# Side-chain swaps in a nanobody against a bacterial HNH protein

The target is a bacterial HNH endonuclease signature motif containing protein.

Target sequence: MPRKHNTDANGSEWTEITKLEIWYKAQPISGRPSNLWRRDCCGFAIRYTDFGNRDSMYGWEIDHIYPVAKGGNDNPRNLQPLNWKNNAQKGDSLTWNCPK

Starting nanobody, numbered sequentially along the chain: EVQLLESGGGLVQPGGSLRLSCAASGRTSSIDAMAWFRQAPGKERELVSEIDDDGNTHYADSVKGRFTISRDNSKNTLYLQMNSLKPEDTAVYYCNAFRLYGPDSDDYWGQGTLVTVSS

This is the structural model for those sequences.
């Protein structure tokens, strides 16, 4: 069975400490509270309180840059915040690029 | 277009209270957050408080516990209840509406309302 999305390499929920650390990798939005609003690497808006919420257009997840399915681990350097639409598009791809 | 009209500013003594209102009109259904900013003479405009469309709030440290932001969605009206006012709160207060779309965003601003806190 495939690993549930938005989980660590062992399929466990992310801790609040990891969530906060990875959130702050996202780009702040000028003039807005950076603890509430940011943009992922593709420029898609994310809202902190919408973590794991695929019903929100601002829902976001922690992505393994090198996918767990291909041997990626939970090192913070291998983790990034993505809007859930970008994360779903990326999947387990090693060659994914932001949509245009 | 979104149009914002502030009211409720005035002169008040230290320790007093004021309630600011901001009436929003136009294309308000796409607004992701509304906020109050203020600008004191000789200073940059600063965020005072924000409320998003889910009701999450944010306050600048300088106003926490004294100011309360709220929104009446049925009237498209944003409020700022300001209690325990200090001379440092003297500024022009601006209503702001914030809209996100793709990689871009829009800000809409009111004309401002003056709050003066003086003995």
């Amino acid at each position: 069975m495939p690993r549930k999305h938005n989980t660590d390499a062992n399929g466990s929920e992310w801790t609040e400490i990891t969530k906060l650390e990875i959130w702050y990798k996202a780009q702040p939005i000028s003039g807005r509270p950076s603890n509430l609003w940011r943009r992922d690497c593709c420029g898609f808006a994310i809202r902190y309180t919408d973590f794991g919420n695929r019903d929100s257009m601002y829902g976001w997840e922690i992505d393994h840059i090198y996918p767990v399915a291909k041997g990626g681990n939970d090192n913070p350097r291998n983790l990034q915040p993505l809007n859930w639409k970008n994360n779903a598009q990326k999947g387990d791809s090693l060659t994914w690029n932001c949509p245009k | 277009e979104v149009q914002l009209l502030e009211s409720g500013g005035g002169l008040v003594q230290p320790g007093g209270s004021l309630r600011l209102s901001c009436a929003a009109s136009g294309r308000t259904s796409s607004i992701d957050a509304m906020a109050w900013f203020r600008q004191a003479p000789g200073k940059e405009r600063e965020l005072v408080s924000e409320i998003d469309d889910d009701g999450n709030t944010h306050y600048a440290d300088s106003v926490k516990g004294r100011f309360t932001i709220s929104r009446d969605n049925s009237k498209n009206t944003l409020y700022l209840q300001m209690n325990s006012l200090k001379p440092e709160d003297t500024a022009v207060y601006y209503c702001n509406a914030f809209r996100l779309y793709g990689p871009d965003s829009d800000d809409y601003w009111g004309q401002g309302t003056l709050v003066t806190v003086s003995s």

All structures and effects on binding here are computed, and none has been tested by experiment.

## 1. F98->L

What does F98->L, in the binder's CDR3, do to binding?

Result: Predicted binding falls.

F98 rests against target R32, and aromatic rings often suit arginine's flat, charged end. Leucine keeps the hydrophobicity without the ring, but this candidate has no reliable pose, so the cause is uncertain. The starting design remains the baseline.

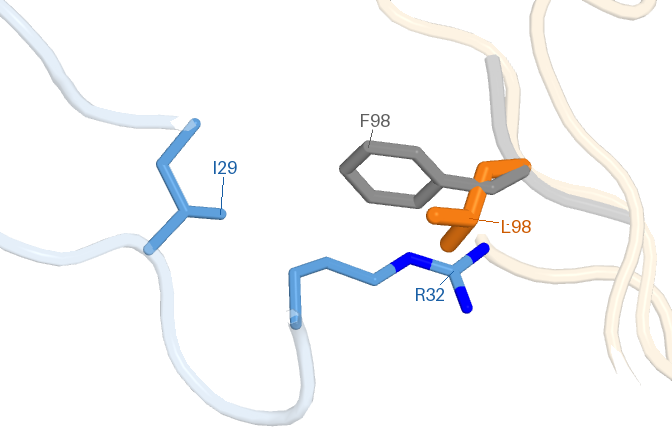
F98->L is overlaid on the baseline pose, with the old side chain gray, the new one orange, and target I29 and R32 blue. Dashes in these pictures mark polar contacts in a single prediction; a bond that most other predictions lack is treated as absent in the text.

## 2. H58->N + N96->S

If we make H58->N + N96->S, does binding suffer?

Result: Yes, it is predicted to suffer.

In the baseline, H58 of CDR2 lies against target P33, while N96 of CDR3 hydrogen-bonds to target R32. The smaller replacements may fall short of these partners, though no dependable complex emerges to show which matters. Neither is kept.

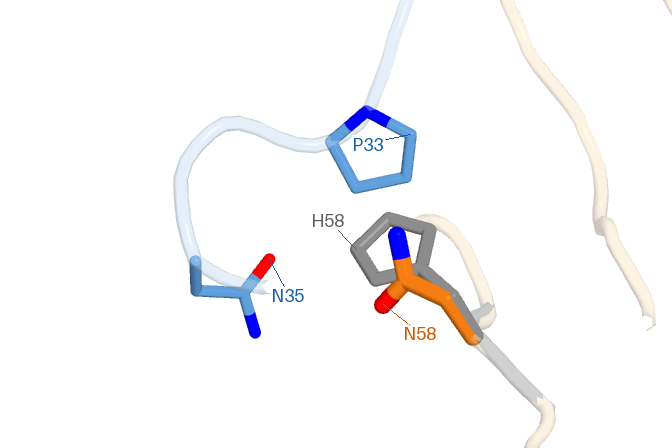
H58->N is superimposed on the baseline pose beside target P33 and N35.

## 3. A97->Q

Does A97->Q make the nanobody a weaker binder?

Result: Yes, weaker by prediction.

A97 in CDR3 only grazes target R32, so its contacts explain little, and the candidate's placement is uncertain. The larger glutamine might disturb the base of the loop. Alanine stays.

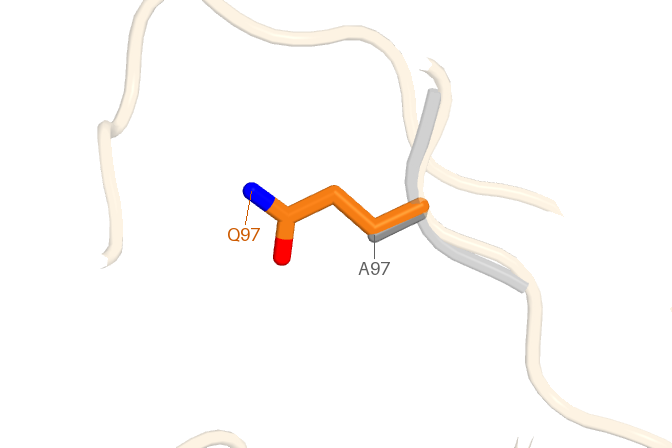
A97->Q is laid onto the baseline pose, with no target residue near enough to draw.

## 4. F98->T + L100->I

Would F98->T + L100->I make this nanobody worse at binding the target, or better?

Result: Worse, as modelled.

Binder F98 meets target R32, and L100 nestles against target W37, A45 and Y58. Both replacements branch close to the backbone, which could alter how CDR3 fits this surface. Without a trustworthy pose that remains a guess, and both are dropped.

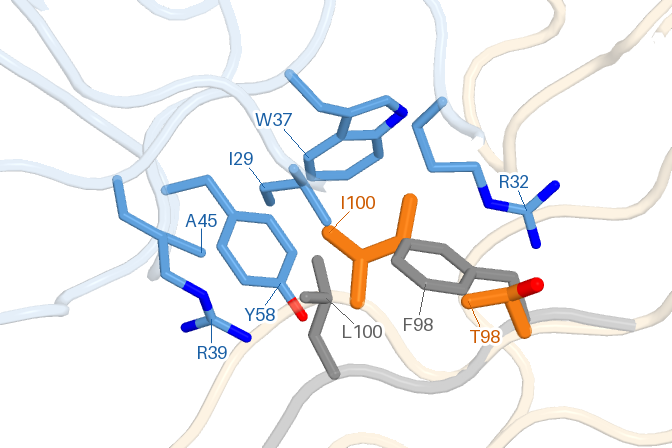
F98->T + L100->I is overlaid on the baseline pose near target R32, W37, A45 and Y58.

## 5. D53->F

Should we expect D53->F to boost binding?

Result: No, expect a decline.

D53 belongs to an acidic CDR2 cluster, with D52 and D54, that forms salt bridges to target R47. Phenylalanine cannot pair with that charge, a plausible cause of the decline, although the candidate cannot be placed with confidence. Aspartate stays.

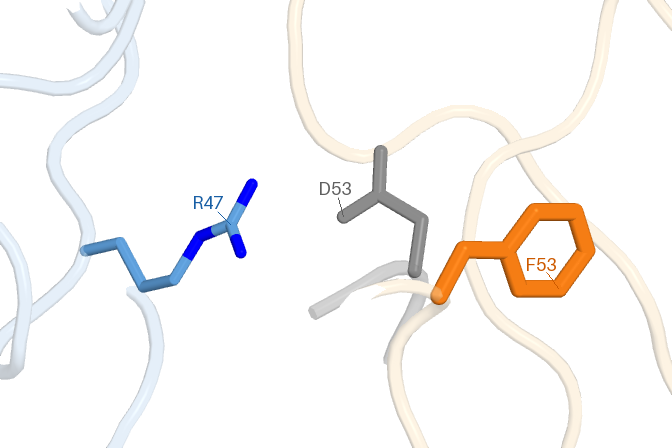
D53->F is superimposed on the baseline pose next to target R47.

## 6. F98->W + S105->Y + D107->L

With F98->W + S105->Y + D107->L, does the binder hold on any differently?

Result: Yes, its predicted hold loosens.

In the baseline's CDR3, F98 leans on target R32, D107 forms a salt bridge with it, and S105 skims target R39. The swaps add bulk and remove a negative charge near these arginines. Either could hurt, but the pose is too uncertain to tell. The baseline stands.

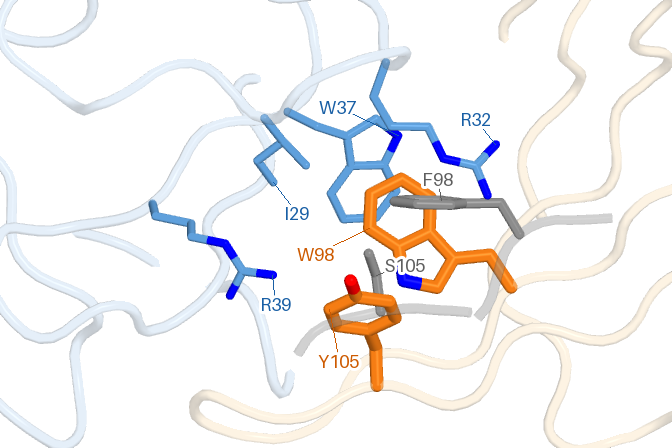
F98->W + S105->Y is shown with target I29, R32, W37 and R39.

## 7. E50->K + N56->W + G102->W

What is the consequence of E50->K + N56->W + G102->W?

Result: Binding is predicted to weaken.

Binder E50 pairs with target R32, touches P33 and hydrogen-bonds to W37. Binder N56 hydrogen-bonds to target T49, and the G102 backbone to target R39. Lysine may repel R32, and the tryptophans may crowd their sites. No credible pose separates these possibilities, and none of the swaps is kept.

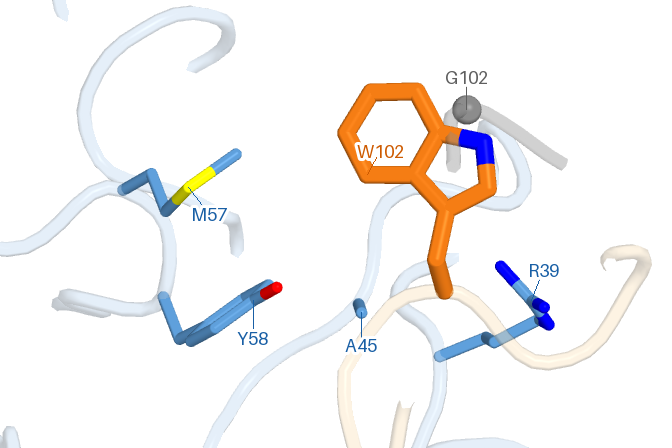
G102->W is laid onto the baseline pose among target R39, A45, M57 and Y58.

## 8. H58->Y + P103->R + D104->Y

Would binding suffer under H58->Y + P103->R + D104->Y?

Result: No, predicted binding improves greatly.

Binder Y58 rests on target P33, as the histidine does. In CDR3, P103 and D104 offer backbone hydrogen bonds to target R39. After the swaps, Y104 only brushes R39, while R103 hydrogen-bonds to the backbone of target C42 and P99 and lies along G43 and F44.

Arginine's reach and hydrogen-bond donors suit exposed backbone carbonyls, so this new patch is an attractive explanation, though no swap is tested alone. All three enter the new baseline.

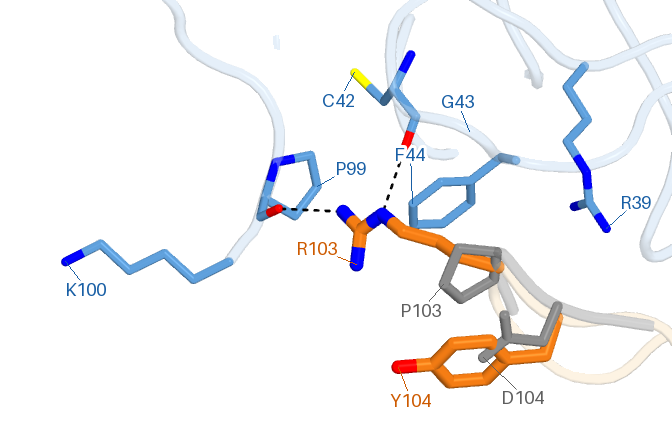
P103->R + D104->Y appears with target R39, C42, G43, F44 and P99.

## 9. D32->Q + E50->Q + F98->L

Does D32->Q + E50->Q + F98->L weaken the binder?

Result: Yes, it is predicted to be far weaker.

D32 in CDR1 touches and hydrogen-bonds to target Y58, while binder E50 and F98 both engage target R32. Glutamine can hydrogen-bond but cannot preserve E50's salt bridge, and F98->L is unfavorable alone in the starting design. The costs may add up, though no reliable pose shows how. The baseline stands.

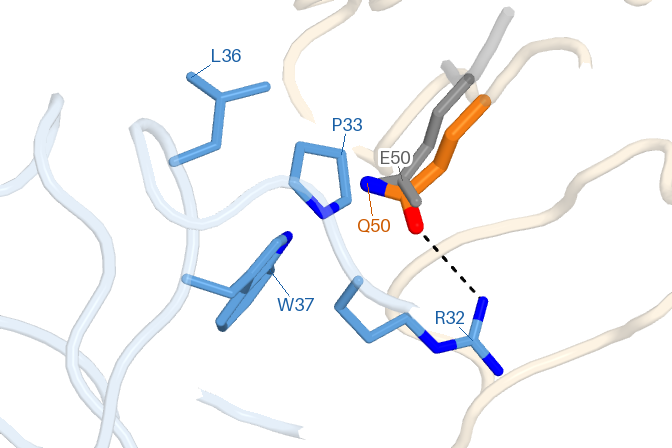
E50->Q is shown beside target R32, P33, L36 and W37.

## 10. D32->G

Hypothetically, would D32->G leave the nanobody worse at holding the target, or better?

Result: Worse, by prediction.

With no side chain, glycine loses the hydrogen bond and packing against target Y58. The effects spread: the salt bridges from binder E50 to target R32 and from binder D53 to target R47 disappear. New packing, including framework F37 against target R32 and P33, apparently fails to compensate. D32 stays.

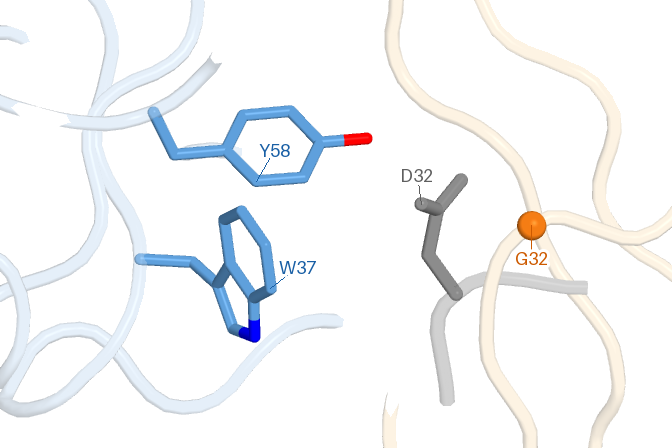
D32->G appears next to target W37 and Y58.

## 11. D52->S + D54->W + R103->W

Is a boost likely from D52->S + D54->W + R103->W?

Result: No, expect a steep decline.

The CDR2 swaps remove charges that pair with target R47, and the CDR3 swap removes the arginine that reaches target C42 and P99. Disturbing separate anchors together probably costs too much, but the candidate's position is unresolved. Nothing carries forward.

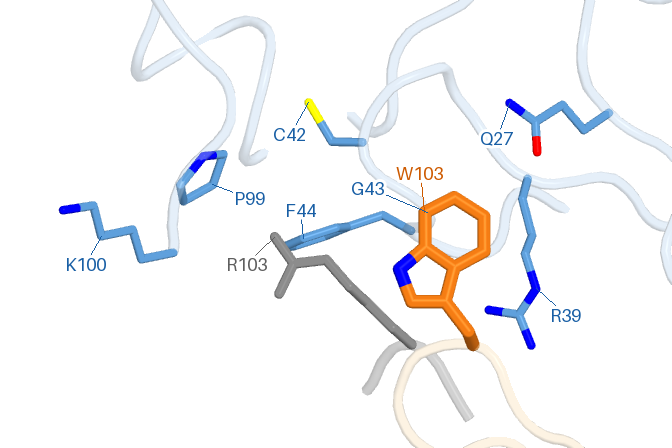
R103->W is shown among target R39, C42, G43, F44 and P99.

## 12. A33->L + F98->Y + L100->P

If we bring in A33->L + F98->Y + L100->P, does the hold change?

Result: Not really; predicted binding is about the same.

In CDR1, L33 presses against target W37, which alanine scarcely reaches. Binder Y98 keeps the contact with target R32, while P100 retains target A45 and Y58 but loses W37. Binder E50 shifts its salt bridge from target R32 to R47, and binder D53 loses its own. Gains and losses seem to cancel, and the baseline is unchanged.

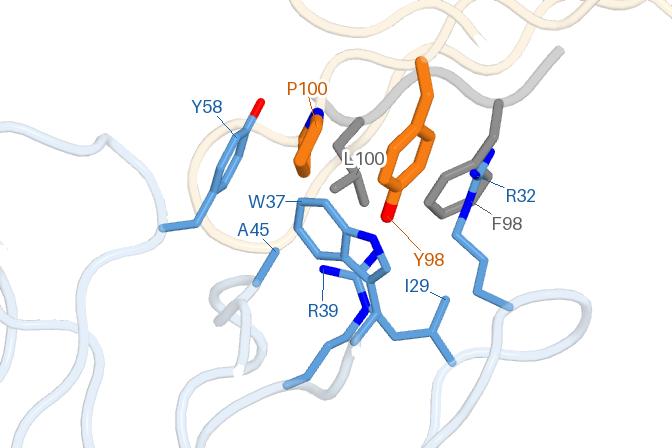
F98->Y + L100->P appears with target R32, W37, A45 and Y58.

## 13. F98->A

How does F98->A affect binding?

Result: Predicted binding is enhanced.

Even alanine still contacts target R32. Binder L100 trades target A45 and Y58 for R32, framework F37 meets target G31, and binder S105 gains a hydrogen bond to target R39.

The ring therefore seems dispensable here, and a small residue may let its neighbors settle differently. Size alone cannot explain this position, since leucine fares worse than phenylalanine in the starting design. A98 joins the baseline.

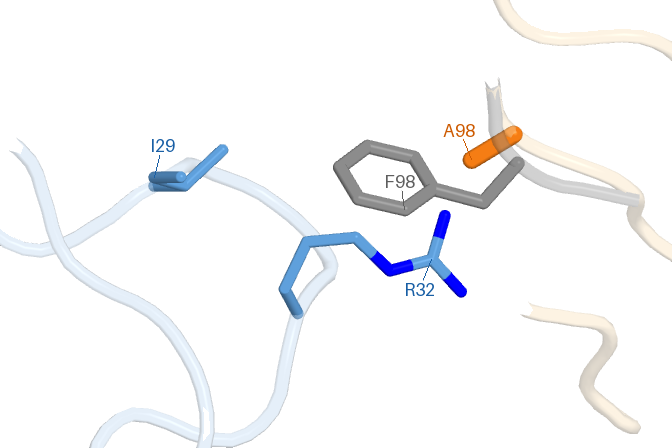
F98->A is shown beside target I29 and R32.

## 14. N56->E

If we make N56->E, does binding suffer?

Result: Yes, the predicted loss is large.

Glutamate at this CDR2 position still touches target T49 but loses asparagine's hydrogen bond, and binder A98 parts from target R32. Asparagine's amide can donate a hydrogen bond, whereas a carboxylate cannot. That difference, or extra charge beside an already acidic cluster, may explain the loss. N56 stays.

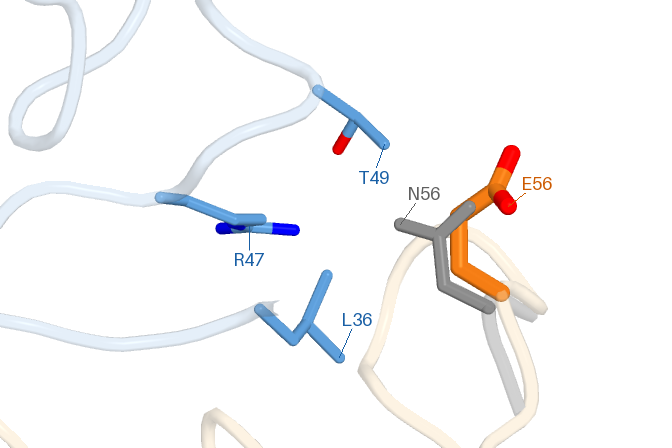
N56->E appears near target L36, R47 and T49.

## 15. Y104->N + D107->E

Does Y104->N + D107->E give a weaker binder?

Result: No, a stronger one is predicted.

In this baseline, the backbone of binder Y104 hydrogen-bonds to target R39, and D107 forms a salt bridge with target R32. Both CDR3 replacements make only glancing contact. Binder Y101 gains a backbone hydrogen bond to target Y58, while binder G102 loses one to target A45. These contacts do not readily explain the improvement. Both swaps join the baseline.

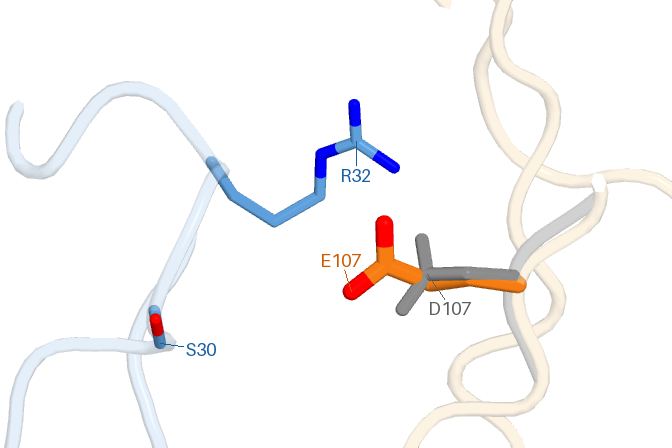
D107->E is shown with target S30 and R32.

## 16. G102->N

Would G102->N make this nanobody a poorer partner for the target, or a better one?

Result: Neither, to judge by the prediction.

Binder N102 leans on target F44 in place of glycine's backbone bond to target R39. Neighboring Y101 takes up a bond to R39 but leaves target M57 and Y58, while binder L100 and R103 gain backbone bonds to target Y58 and G43, respectively. CDR3 appears to exchange contacts of similar worth. Glycine stays.

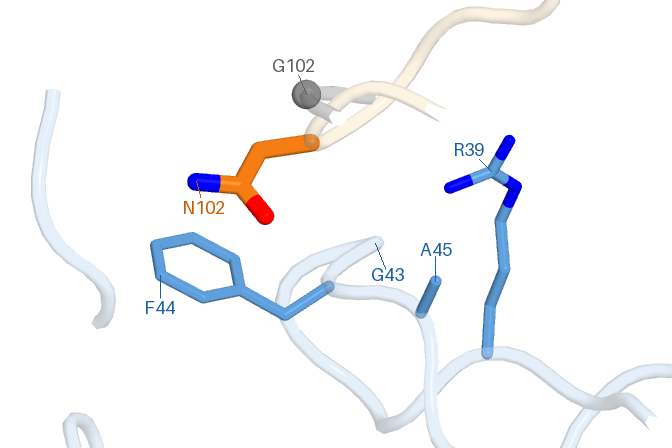
G102->N appears among target R39, G43, F44 and A45.

## 17. D52->S + T57->H

Should we expect a boost from D52->S + T57->H?

Result: No, expect a sharp drop.

Serine gives up D52's salt bridge to target R47, while binder position 57 hardly meets target L36 before or after. Binder D54 gains contacts with target R47 and T49, seemingly to little benefit. The lost charge is the likelier cause, although D52->S is never tested alone. Both swaps are dropped.

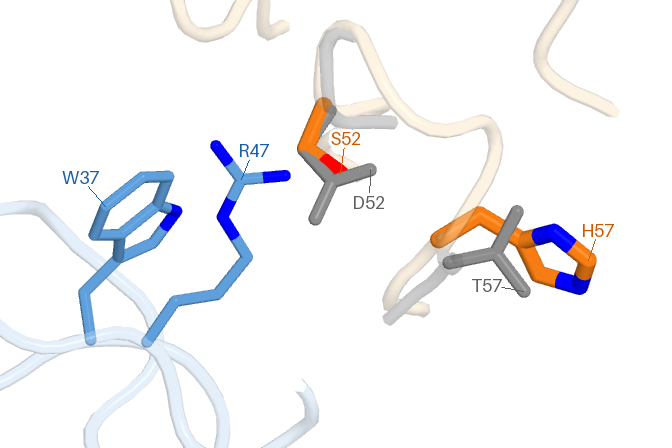
D52->S + T57->H is shown with target W37 and R47.

## 18. E50->N + L100->F

With E50->N + L100->F, does the binder grip any differently?

Result: Yes, its modelled grip weakens.

Binder F100 spreads across target I29, R32, W37, A45 and Y58, more broadly than leucine. However, N50 offers target R32 a hydrogen bond in place of a salt bridge, and binder D52 leaves target R47 for W37. Wider packing may not repay the lost charge pairs, though the swaps' effects cannot be separated. Neither is kept.

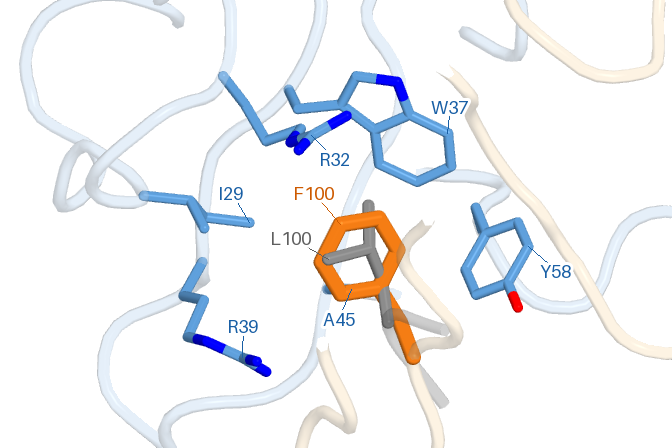
L100->F appears among target I29, R32, W37, A45 and Y58.

## The best design

Candidate 15 is the overall best, carrying H58->Y + F98->A + P103->R + D104->N + D107->E relative to the start. Its interface is modelled with confidence, and its predicted binding is far better.

Final sequence: EVQLLESGGGLVQPGGSLRLSCAASGRTSSIDAMAWFRQAPGKERELVSEIDDDGNTYYADSVKGRFTISRDNSKNTLYLQMNSLKPEDTAVYYCNAARLYGRNSDEYWGQGTLVTVSS

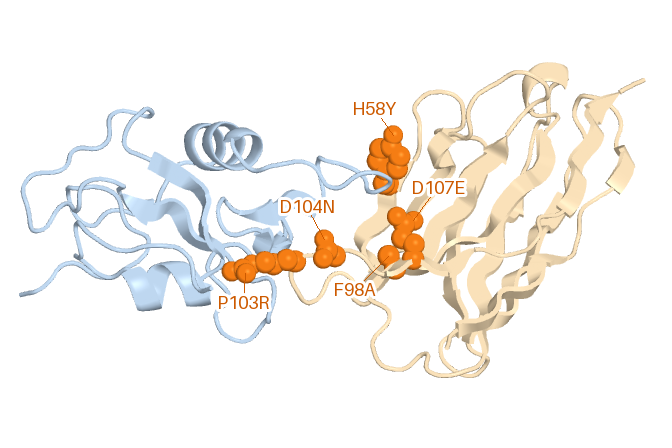
The final complex shows the target in pale blue and the binder in pale orange, with changed side chains as orange spheres.

## What this target wants

The predictions favor acidic partners for the target's arginines: binder E50 for R32, and binder D52, D53 and D54 for R47. They also favor hydrogen bonds from binder D32 to target Y58 and from binder N56 to target T49, each supported by a single swap.

The preferred design covers target P33 with binder L47 and Y58, and surrounds target R32 with polar N96, small A98 and hydrophobic L100, which also meets target W37. A long hydrogen-bond donor, binder R103, reaches the target's backbone at C42 and P99, though its support comes only from combined swaps.

The predictions argue against neutralizing the CDR2 acids, putting glycine at binder position 32 or placing glutamate at 56. Extra bulk is no dependable gain, especially when salt bridges are lost along with it.